# Mutating a nanobody against a Paenibacillus PilZ domain protein

The starting design is a 120-residue nanobody that meets its target, a PilZ domain-containing protein from Paenibacillus, with both its loops and its framework. Every structure and outcome here is computed, and none comes from a binding experiment.

Target: MENRRKEPFRYSLTPPTGCFIQITTINQSAVASKLAEAVLIDISKAGCRIQTSLNLHVVQNLIGASIHLHLGENSQVYTGYVRWQRQVADGLFHYGMKLELDAAQKEQLNIDLRTLAAERKIMVI

Starting nanobody: QVQLQESGGGLVQAGGSLRLSCAASGSNISIYDMGWYRQAPGKQRELVAHSSTDGITLYADSVKGRFTISRDNAKNTVYLQMNSLKPEDTAVYYCNADKYTGDYFDDDYWGQGTQVTVSS

Predicted structure:
């Protein structure tokens, strides 16, 4: 059960928070793409789950992406790789994204998440 | 939890081949997504080969058809076979183990890296 967990804490956003996703590379080749509307379902310092109506066709490709979050007054951009795609309803997809954060970004994200949890705006799962 | 050690790097002429090995200890590689990253001087580290626990392999376009990632679970080792090497493949190569259990991501684990230098 969760009290024996050795993984980083994961935070559920209730209600889920709007964000944007942008595909930046396909198989490490740079691509031009637009910001697409998405919803952040949960997040940790290592990864996140997002929801969007956009089908990214990720099954056979290394998909590099950025997520654009507004936490409080500041914008944050995190980059990483989309690791899985799951259709959860007709025209609606969830994506699991591995975040590639440097040490400073990890520390800032941890601070932001703990602050939001203390303000009861997110929940530790 | 898992410790990774790369080997097999070195100096090689363009067009040559190398096989990198990533020996794992402390945990079984079968429960990890495994990957090879590289970092050239002055550049950001990039993922070049990926092996999922479900048997899917994916590659950067720059190495497709030349590089092959494989696993030997009995030796708890991941390999990167690198053929038709080019000077632009010169980098430090890092092995990565990424624990993935359904929807959860954990911190990943890295080796210390092995230098590959391809001379023209």
């Amino acid at each position: 059960m969760e009290n024996r967990r050795k993984e980083p804490f994961r935070y559920s956003l209730t209600p889920p928070t709007g964000c944007f996703i942008q595909i930046t590379t396909i198989n490490q080749s740079a691509v031009a793409s637009k910001l697409a509307e998405a919803v952040l379902i949960d997040i940790s310092k290592a990864g996140c789950r997002i929801q969007t109506s956009l089908n990214l066709h990720v099954v056979q490709n290394l998909i590099g992406a950025s997520i654009h979050l507004h936490l409080g007054e500041n914008s944050q951009v995190y980059t990483g790789y989309v690791r899985w795609q799951r259709q959860v309803a007709d025209g609606l997809f969830h994506y699991g994204m591995k975040l590639e954060l440097d040490a400073a970004q990890k520390e800032q994200l941890n601070i932001d998440l703990r602050t939001l949890a203390a303000e009861r705006k997110i929940m530790v799962i | 939890q898992v410790q990774l050690q790369e080997s097999g790097g070195g100096l090689v002429q363009a067009g040559g081949s190398l096989r990198l090995s990533c020996a794992a200890s402390g945990s079984n590689i079968s429960i990890y997504d495994m990957g090879w990253y590289r970092q050239a001087p002055g550049k950001q580290r990039e993922l070049v080969a990926h092996s999922s626990t479900d048997g899917i392999t994916l590659y950067a376009d720059s190495v497709k058809g030349r590089f092959t990632i494989s696993r030997d679970n009995a030796k708890n080792t991941v390999y990167l076979q690198m053929n038709s090497l080019k000077p632009e493949d010169t980098a430090v190569y890092y092995c990565n183990a990424d624990k993935y259990t359904g929807d959860y991501f954990d911190d990943d684990y890295w080796g210390q890296g092995t230098q590959v230098t391809v001379s023209s």

Numbering is sequential along each chain, with no antibody scheme applied.

In CDR3, the binder's Phe105 lies against the target's Ala46, Gly47, Arg83, Gly96, Met97 and Lys98. Nearby, the binder's Asp98 forms salt bridges with target Arg83 and Lys98, and its Tyr100 hydrogen-bonds to target Trp84. On the framework and CDR2 side, the binder's Leu47, His50 and Leu58 gather around target Leu62.

Each candidate is made from the best design so far, the incumbent, and compared with it.

## Tyr104→Asp

Tyr104→Asp is predicted to diminish binding. The binder's CDR3 tyrosine rests against target Arg10, and with aspartate the complex has no reliable placement. An acid beside an arginine looks attractive, but this short side chain probably cannot replace the ring's reach and surface. The starting design stays.

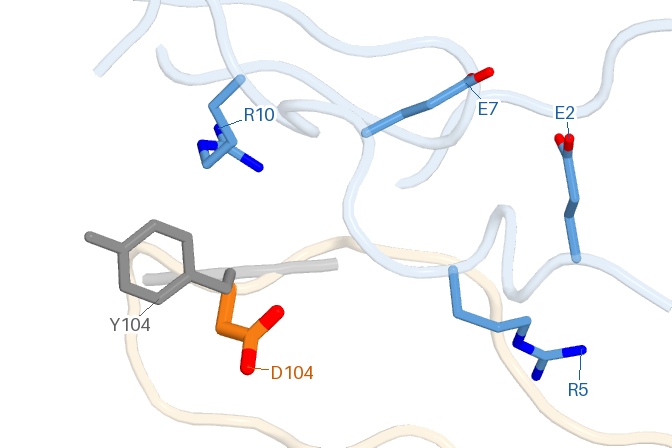
Tyr104→Asp near target Arg5, Glu7 and Arg10, with the old side chain in gray, the new one in orange and target residues in blue. In every panel, a dashed line is a polar contact in that particular model; only those that persist from model to model count as bonds in the text.

## Ile56→Gln and Lys99→Met

This candidate scores below the incumbent. The binder's Ile56, in CDR2, only grazes target Val59, and its Lys99, in CDR3, has no persistent partner. The mutant's binding mode is nevertheless uncertain. Such sparse contacts do not explain the loss, and neither mutation is kept.

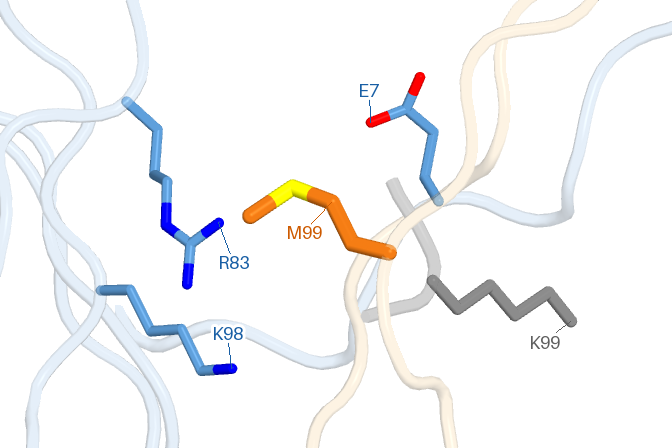
Lys99→Met with target Glu7, Arg83 and Lys98.

## Asp103→Phe and Asp106→Glu

Together, these CDR3 mutations are predicted to boost binding greatly. The binder's Asp103 touches target Trp84 and forms salt bridges with Arg49 and Arg86. Phenylalanine gives up the bridges and lies against Trp84 and Arg86.

At binder position 106, aspartate touches target Pro8. Glutamate instead sits against target Glu7, despite their like charges, and makes a backbone hydrogen bond to target Lys98. The binder's Asp107 takes over the Pro8 contact, and its Asp33 gains a salt bridge with target Arg83.

The loop may simply settle better as a whole, but the credit cannot be divided. Both mutations enter the new incumbent.

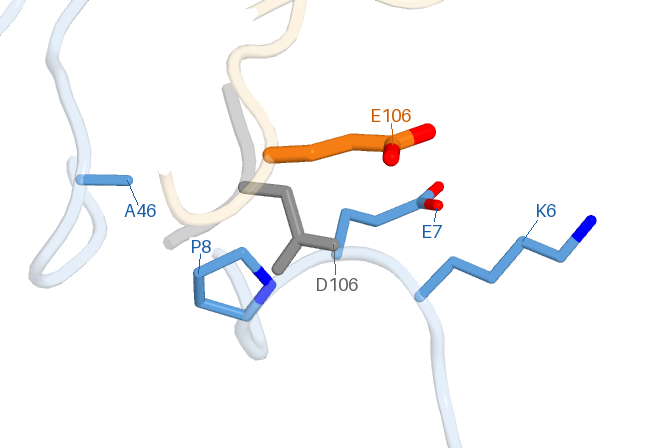
Asp106→Glu with target Lys6, Glu7, Pro8 and Ala46.

## Tyr59→Glu

Tyr59→Glu scores far below the incumbent. This CDR2 tyrosine only brushes target Asn27 and Leu62, yet the glutamate version finds no convincing fit. Contacts alone do not account for that. A short, acidic side chain may unsettle the stretch between the binder's Leu58 and Asp61, both of which touch the target. Tyr59 remains.

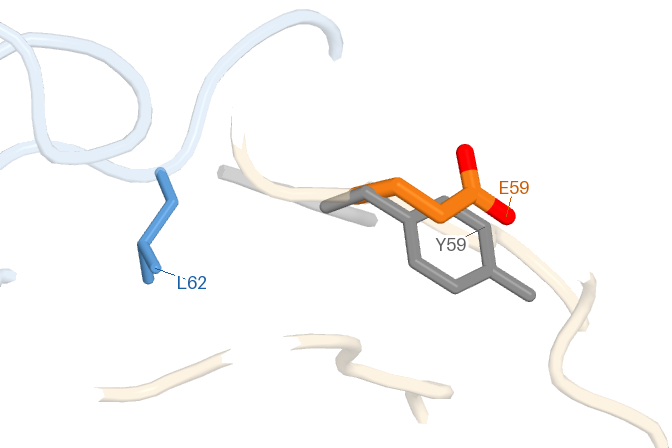
Tyr59→Glu beside target Leu62.

## Phe105→Trp and Glu106→Leu

A steep fall in binding is predicted for this pair. The binder's Phe105 nestles among target Ala46, Arg83, Trp84, Gly96, Met97 and Lys98, while its Glu106 meets Glu7 and bonds to Lys98 through the backbone. The mutant cannot be placed with confidence. Tryptophan may be too large for the site, or leucine may pull the loop out of shape. The pair is discarded.

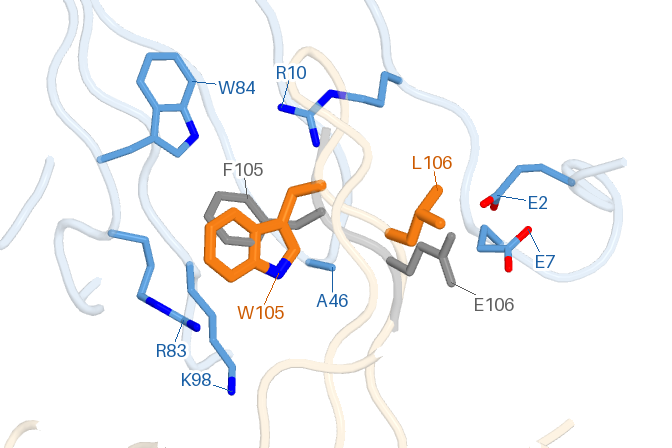
Phe105→Trp and Glu106→Leu with target Glu7, Ala46, Arg83, Trp84 and Lys98.

## Leu58→Tyr and Asp108→Tyr

The two tyrosines leave this candidate far below the incumbent. The binder's Leu58 fits against target Gln60, Asn61 and Leu62, and its Asp108, late in CDR3, touches target Lys98. No dependable arrangement emerges after the change. A rigid ring could crowd the first site, and removing an acid beside a lysine could weaken the second. Neither mutation is adopted.

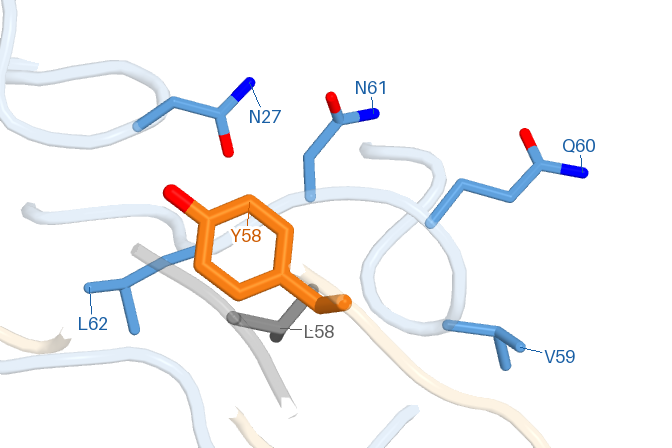
Leu58→Tyr with target Val59, Gln60, Asn61 and Leu62.

## Asp33→Pro and Phe105→Gly

These mutations are predicted to diminish binding severely. Proline cannot make the salt bridge from the binder's Asp33, in CDR1, to target Arg83. Glycine removes the ring that spans target Ala46, Arg83, Met97 and their neighbors. The resulting orientation is unresolved, and either loss could be responsible. The incumbent holds.

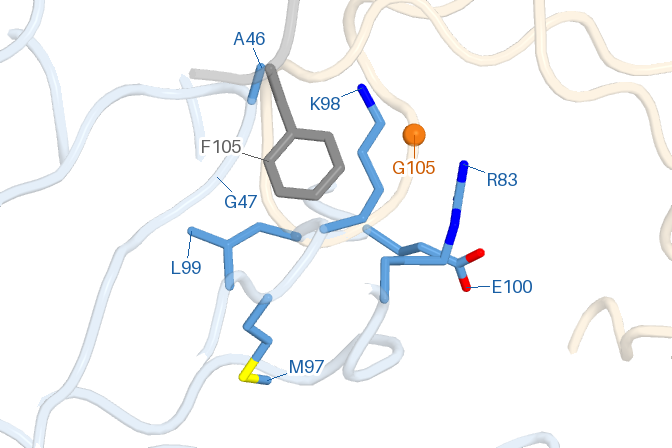
Phe105→Gly, laid onto the earlier design's pose, with target Ala46, Gly47, Arg83, Met97 and Lys98.

## Leu58→Phe and Phe103→Gln

This combination scores far below the incumbent. It replaces the binder's leucine against target Gln60, Asn61 and Leu62, along with its ring against target Trp84 and Arg86, and no trustworthy complex results. Both aromatic substitutions at 58 accompany large losses, which hints at limited room, although each comes with another mutation. The pair is dropped.

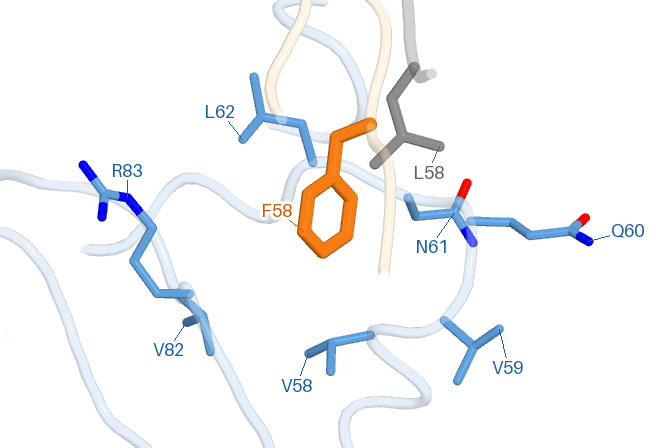
Leu58→Phe with target Val59, Gln60, Asn61 and Leu62.

## Tyr104→His

Histidine at binder position 104 is predicted to diminish binding sharply. In this incumbent, Tyr104 touches both Arg10 and Asp42 of the target, whereas histidine retains only Arg10. The binder's Phe103 picks up target Arg49, but its Leu47 loses a backbone hydrogen bond to target Tyr81. The smaller ring seems too short to bridge the patch, and the effect appears to spread to the framework. Tyr104 stays.

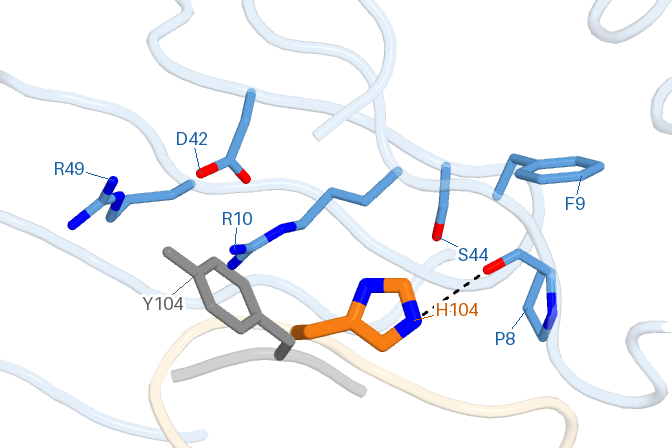
Tyr104→His with target Arg10, Asp42, Ser44 and Arg49.

## Tyr104→Pro and Asp108→Gly

The candidate carrying these two mutations scores far below the incumbent. Gone are the binder side chains that meet target Arg10 and Asp42 from position 104 and target Lys98 from position 108, and the mutant has no well-defined docking position. Proline restricts the backbone while glycine loosens it, so CDR3 may also change shape. Neither is retained.

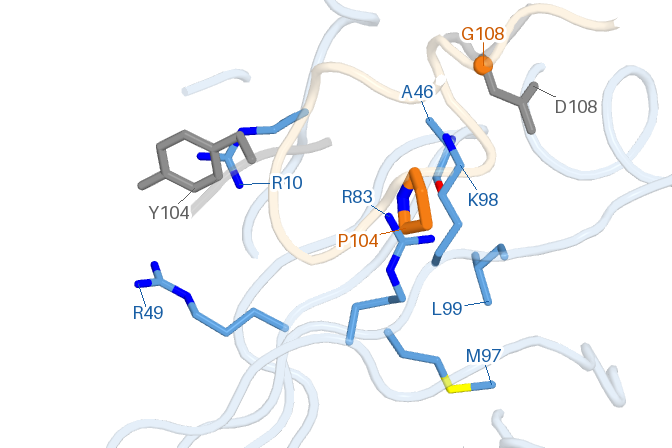
Tyr104→Pro and Asp108→Gly, laid onto the earlier design's pose, with target Arg10, Arg49, Arg83 and Lys98.

## Phe103→Gly

Phe103→Gly is predicted to boost binding. The binder gives up its ring contacts with target Trp84 and Arg86, and glycine makes a backbone hydrogen bond to Trp84 instead. The binder's Asp33 also adds close contact with target Arg83 to its salt bridge.

Glycine can adopt backbone angles that other residues find costly, which may let the loop lie closer to the target. Since this mutation comes alone, it shows that the ring at 103 is dispensable in the model. Gly103 joins Glu106 in the new incumbent.

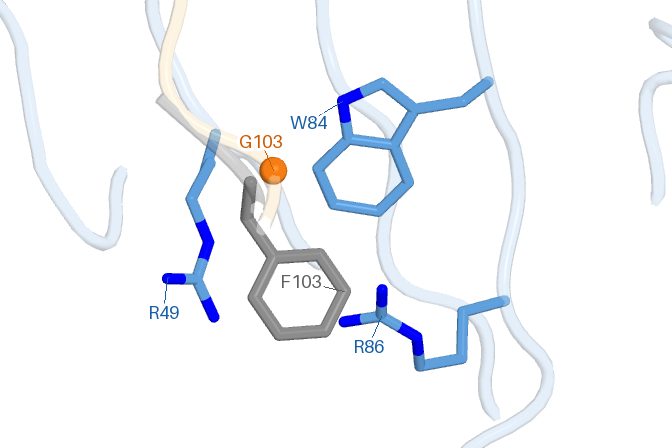
Phe103→Gly with target Arg49, Trp84 and Arg86.

## Tyr59→Arg and Tyr104→Arg

This candidate scores about level with the incumbent. The binder's Arg59 skims target Asn27 and Leu62 just as tyrosine does. The binder's Tyr104 now lies against target Arg10, Asp42 and Arg49, with a hydrogen bond to the last. Arginine keeps the Arg10 contact and forms a salt bridge with Asp42, but brings positive charge close to Arg49.

Attraction and repulsion may roughly cancel. Arginine also has the length that aspartate, histidine and proline lack, which could explain why it is tolerated. With no clear gain, both tyrosines stay.

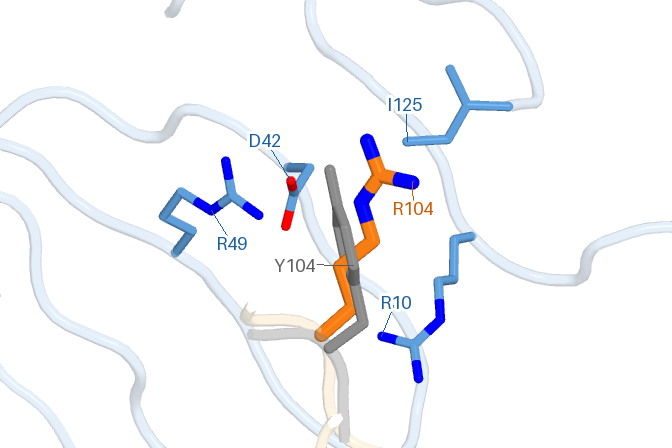
Tyr104→Arg with target Arg10, Asp42, Arg49 and Ile125.

## Phe105→Ser

Serine at binder position 105 is predicted to diminish binding drastically. Phenylalanine covers target Ala46, Gly47, Arg83, Trp84, Gly96, Met97 and Lys98, and with serine no credible binding mode is found. A small polar group presumably leaves this largely greasy recess unfilled. This time the loss belongs to position 105 alone, and Phe105 is kept.

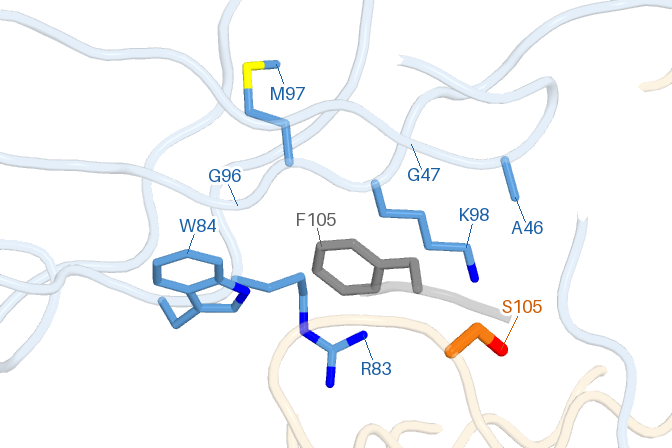
Phe105→Ser with target Ala46, Gly47, Arg83, Trp84, Met97 and Lys98.

## Glu106→Phe

Glu106→Phe scores far below the incumbent. The binder's glutamate has only an apparently unfavorable proximity to target Glu7 here, whereas phenylalanine reaches target Gly47, Arg83, Met97 and Lys98. Those are residues that the binder's Phe105 already uses, so the new ring may compete with its neighbor and distort the loop.

Consistent with that, the binder loses the hydrogen bonds from Gly103 to target Trp84 and from Tyr104 to target Arg49, plus Asp107's contact with target Pro8. Its Tyr100 gains a hydrogen bond to Trp84, apparently too little to compensate. Glu106 remains.

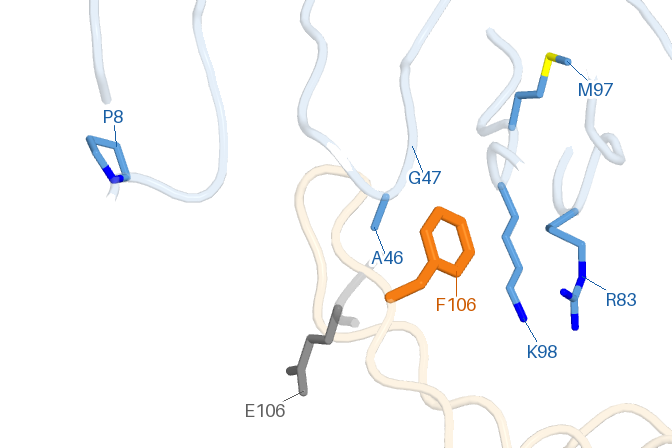
Glu106→Phe with target Gly47, Arg83, Met97 and Lys98.

## Phe105→Leu

Phe105→Leu is predicted to diminish binding by a wide margin. Of the target recess that phenylalanine fills, leucine touches only Ala46 and Lys98. The binder's Asp33 also loses its hold on target Arg83, salt bridge included.

The binder's Tyr37 and Tyr100 now engage Arg83, and its Arg45 pairs with target Glu100, suggesting a shifted interface. Hydrophobicity alone seems insufficient without phenylalanine's size and flat shape. The incumbent stands.

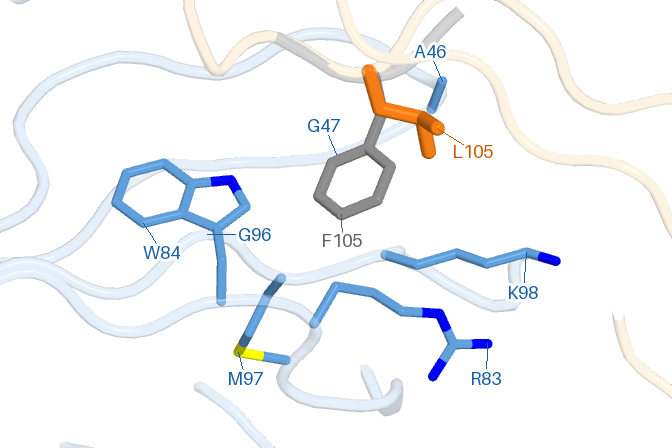
Phe105→Leu with target Ala46, Gly47, Arg83, Trp84, Met97 and Lys98.

## The resulting design

The best design overall carries Asp103→Gly and Asp106→Glu relative to the start. It scores far above the starting nanobody, and its interface is predicted with confidence.

Final nanobody: QVQLQESGGGLVQAGGSLRLSCAASGSNISIYDMGWYRQAPGKQRELVAHSSTDGITLYADSVKGRFTISRDNAKNTVYLQMNSLKPEDTAVYYCNADKYTGGYFEDDYWGQGTQVTVSS

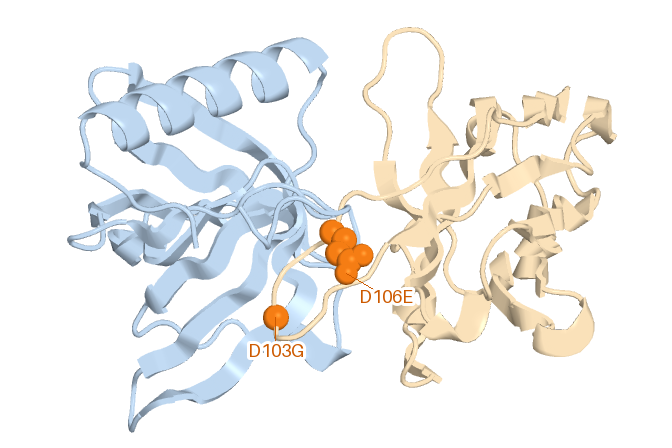
The whole final complex, with the target in pale blue, the binder in pale orange and the side chains that differ from the start as orange spheres.

## What this target wants from a binder

The predictions favor phenylalanine at binder position 105, filling the recess among target Ala46, Gly47, Arg83, Trp84, Gly96, Met97 and Lys98. Serine and leucine each fare much worse, as do the pairs containing glycine or tryptophan.

Beside it, they favor glycine at 103, whose backbone bonds to target Trp84, and a long side chain at 104 that reaches target Arg10 and Asp42. Tyrosine serves there, and arginine looks tolerable, though it is only tried alongside Tyr59→Arg. At 106, glutamate is preferred to phenylalanine despite the nearby target Glu7.

The modelled interface also has the binder's Asp33, Asp98 and Asp108 pairing with the target's basic Arg83 or Lys98, and its Leu47, His50 and Leu58 surrounding target Leu62. Support for these positions is less direct, since they are either never mutated or only changed in pairs.

The changes to avoid, on these predictions, are shortening 104 or 105, adding a ring at 106, putting glutamate at 59 and, more tentatively, placing an aromatic residue at 58.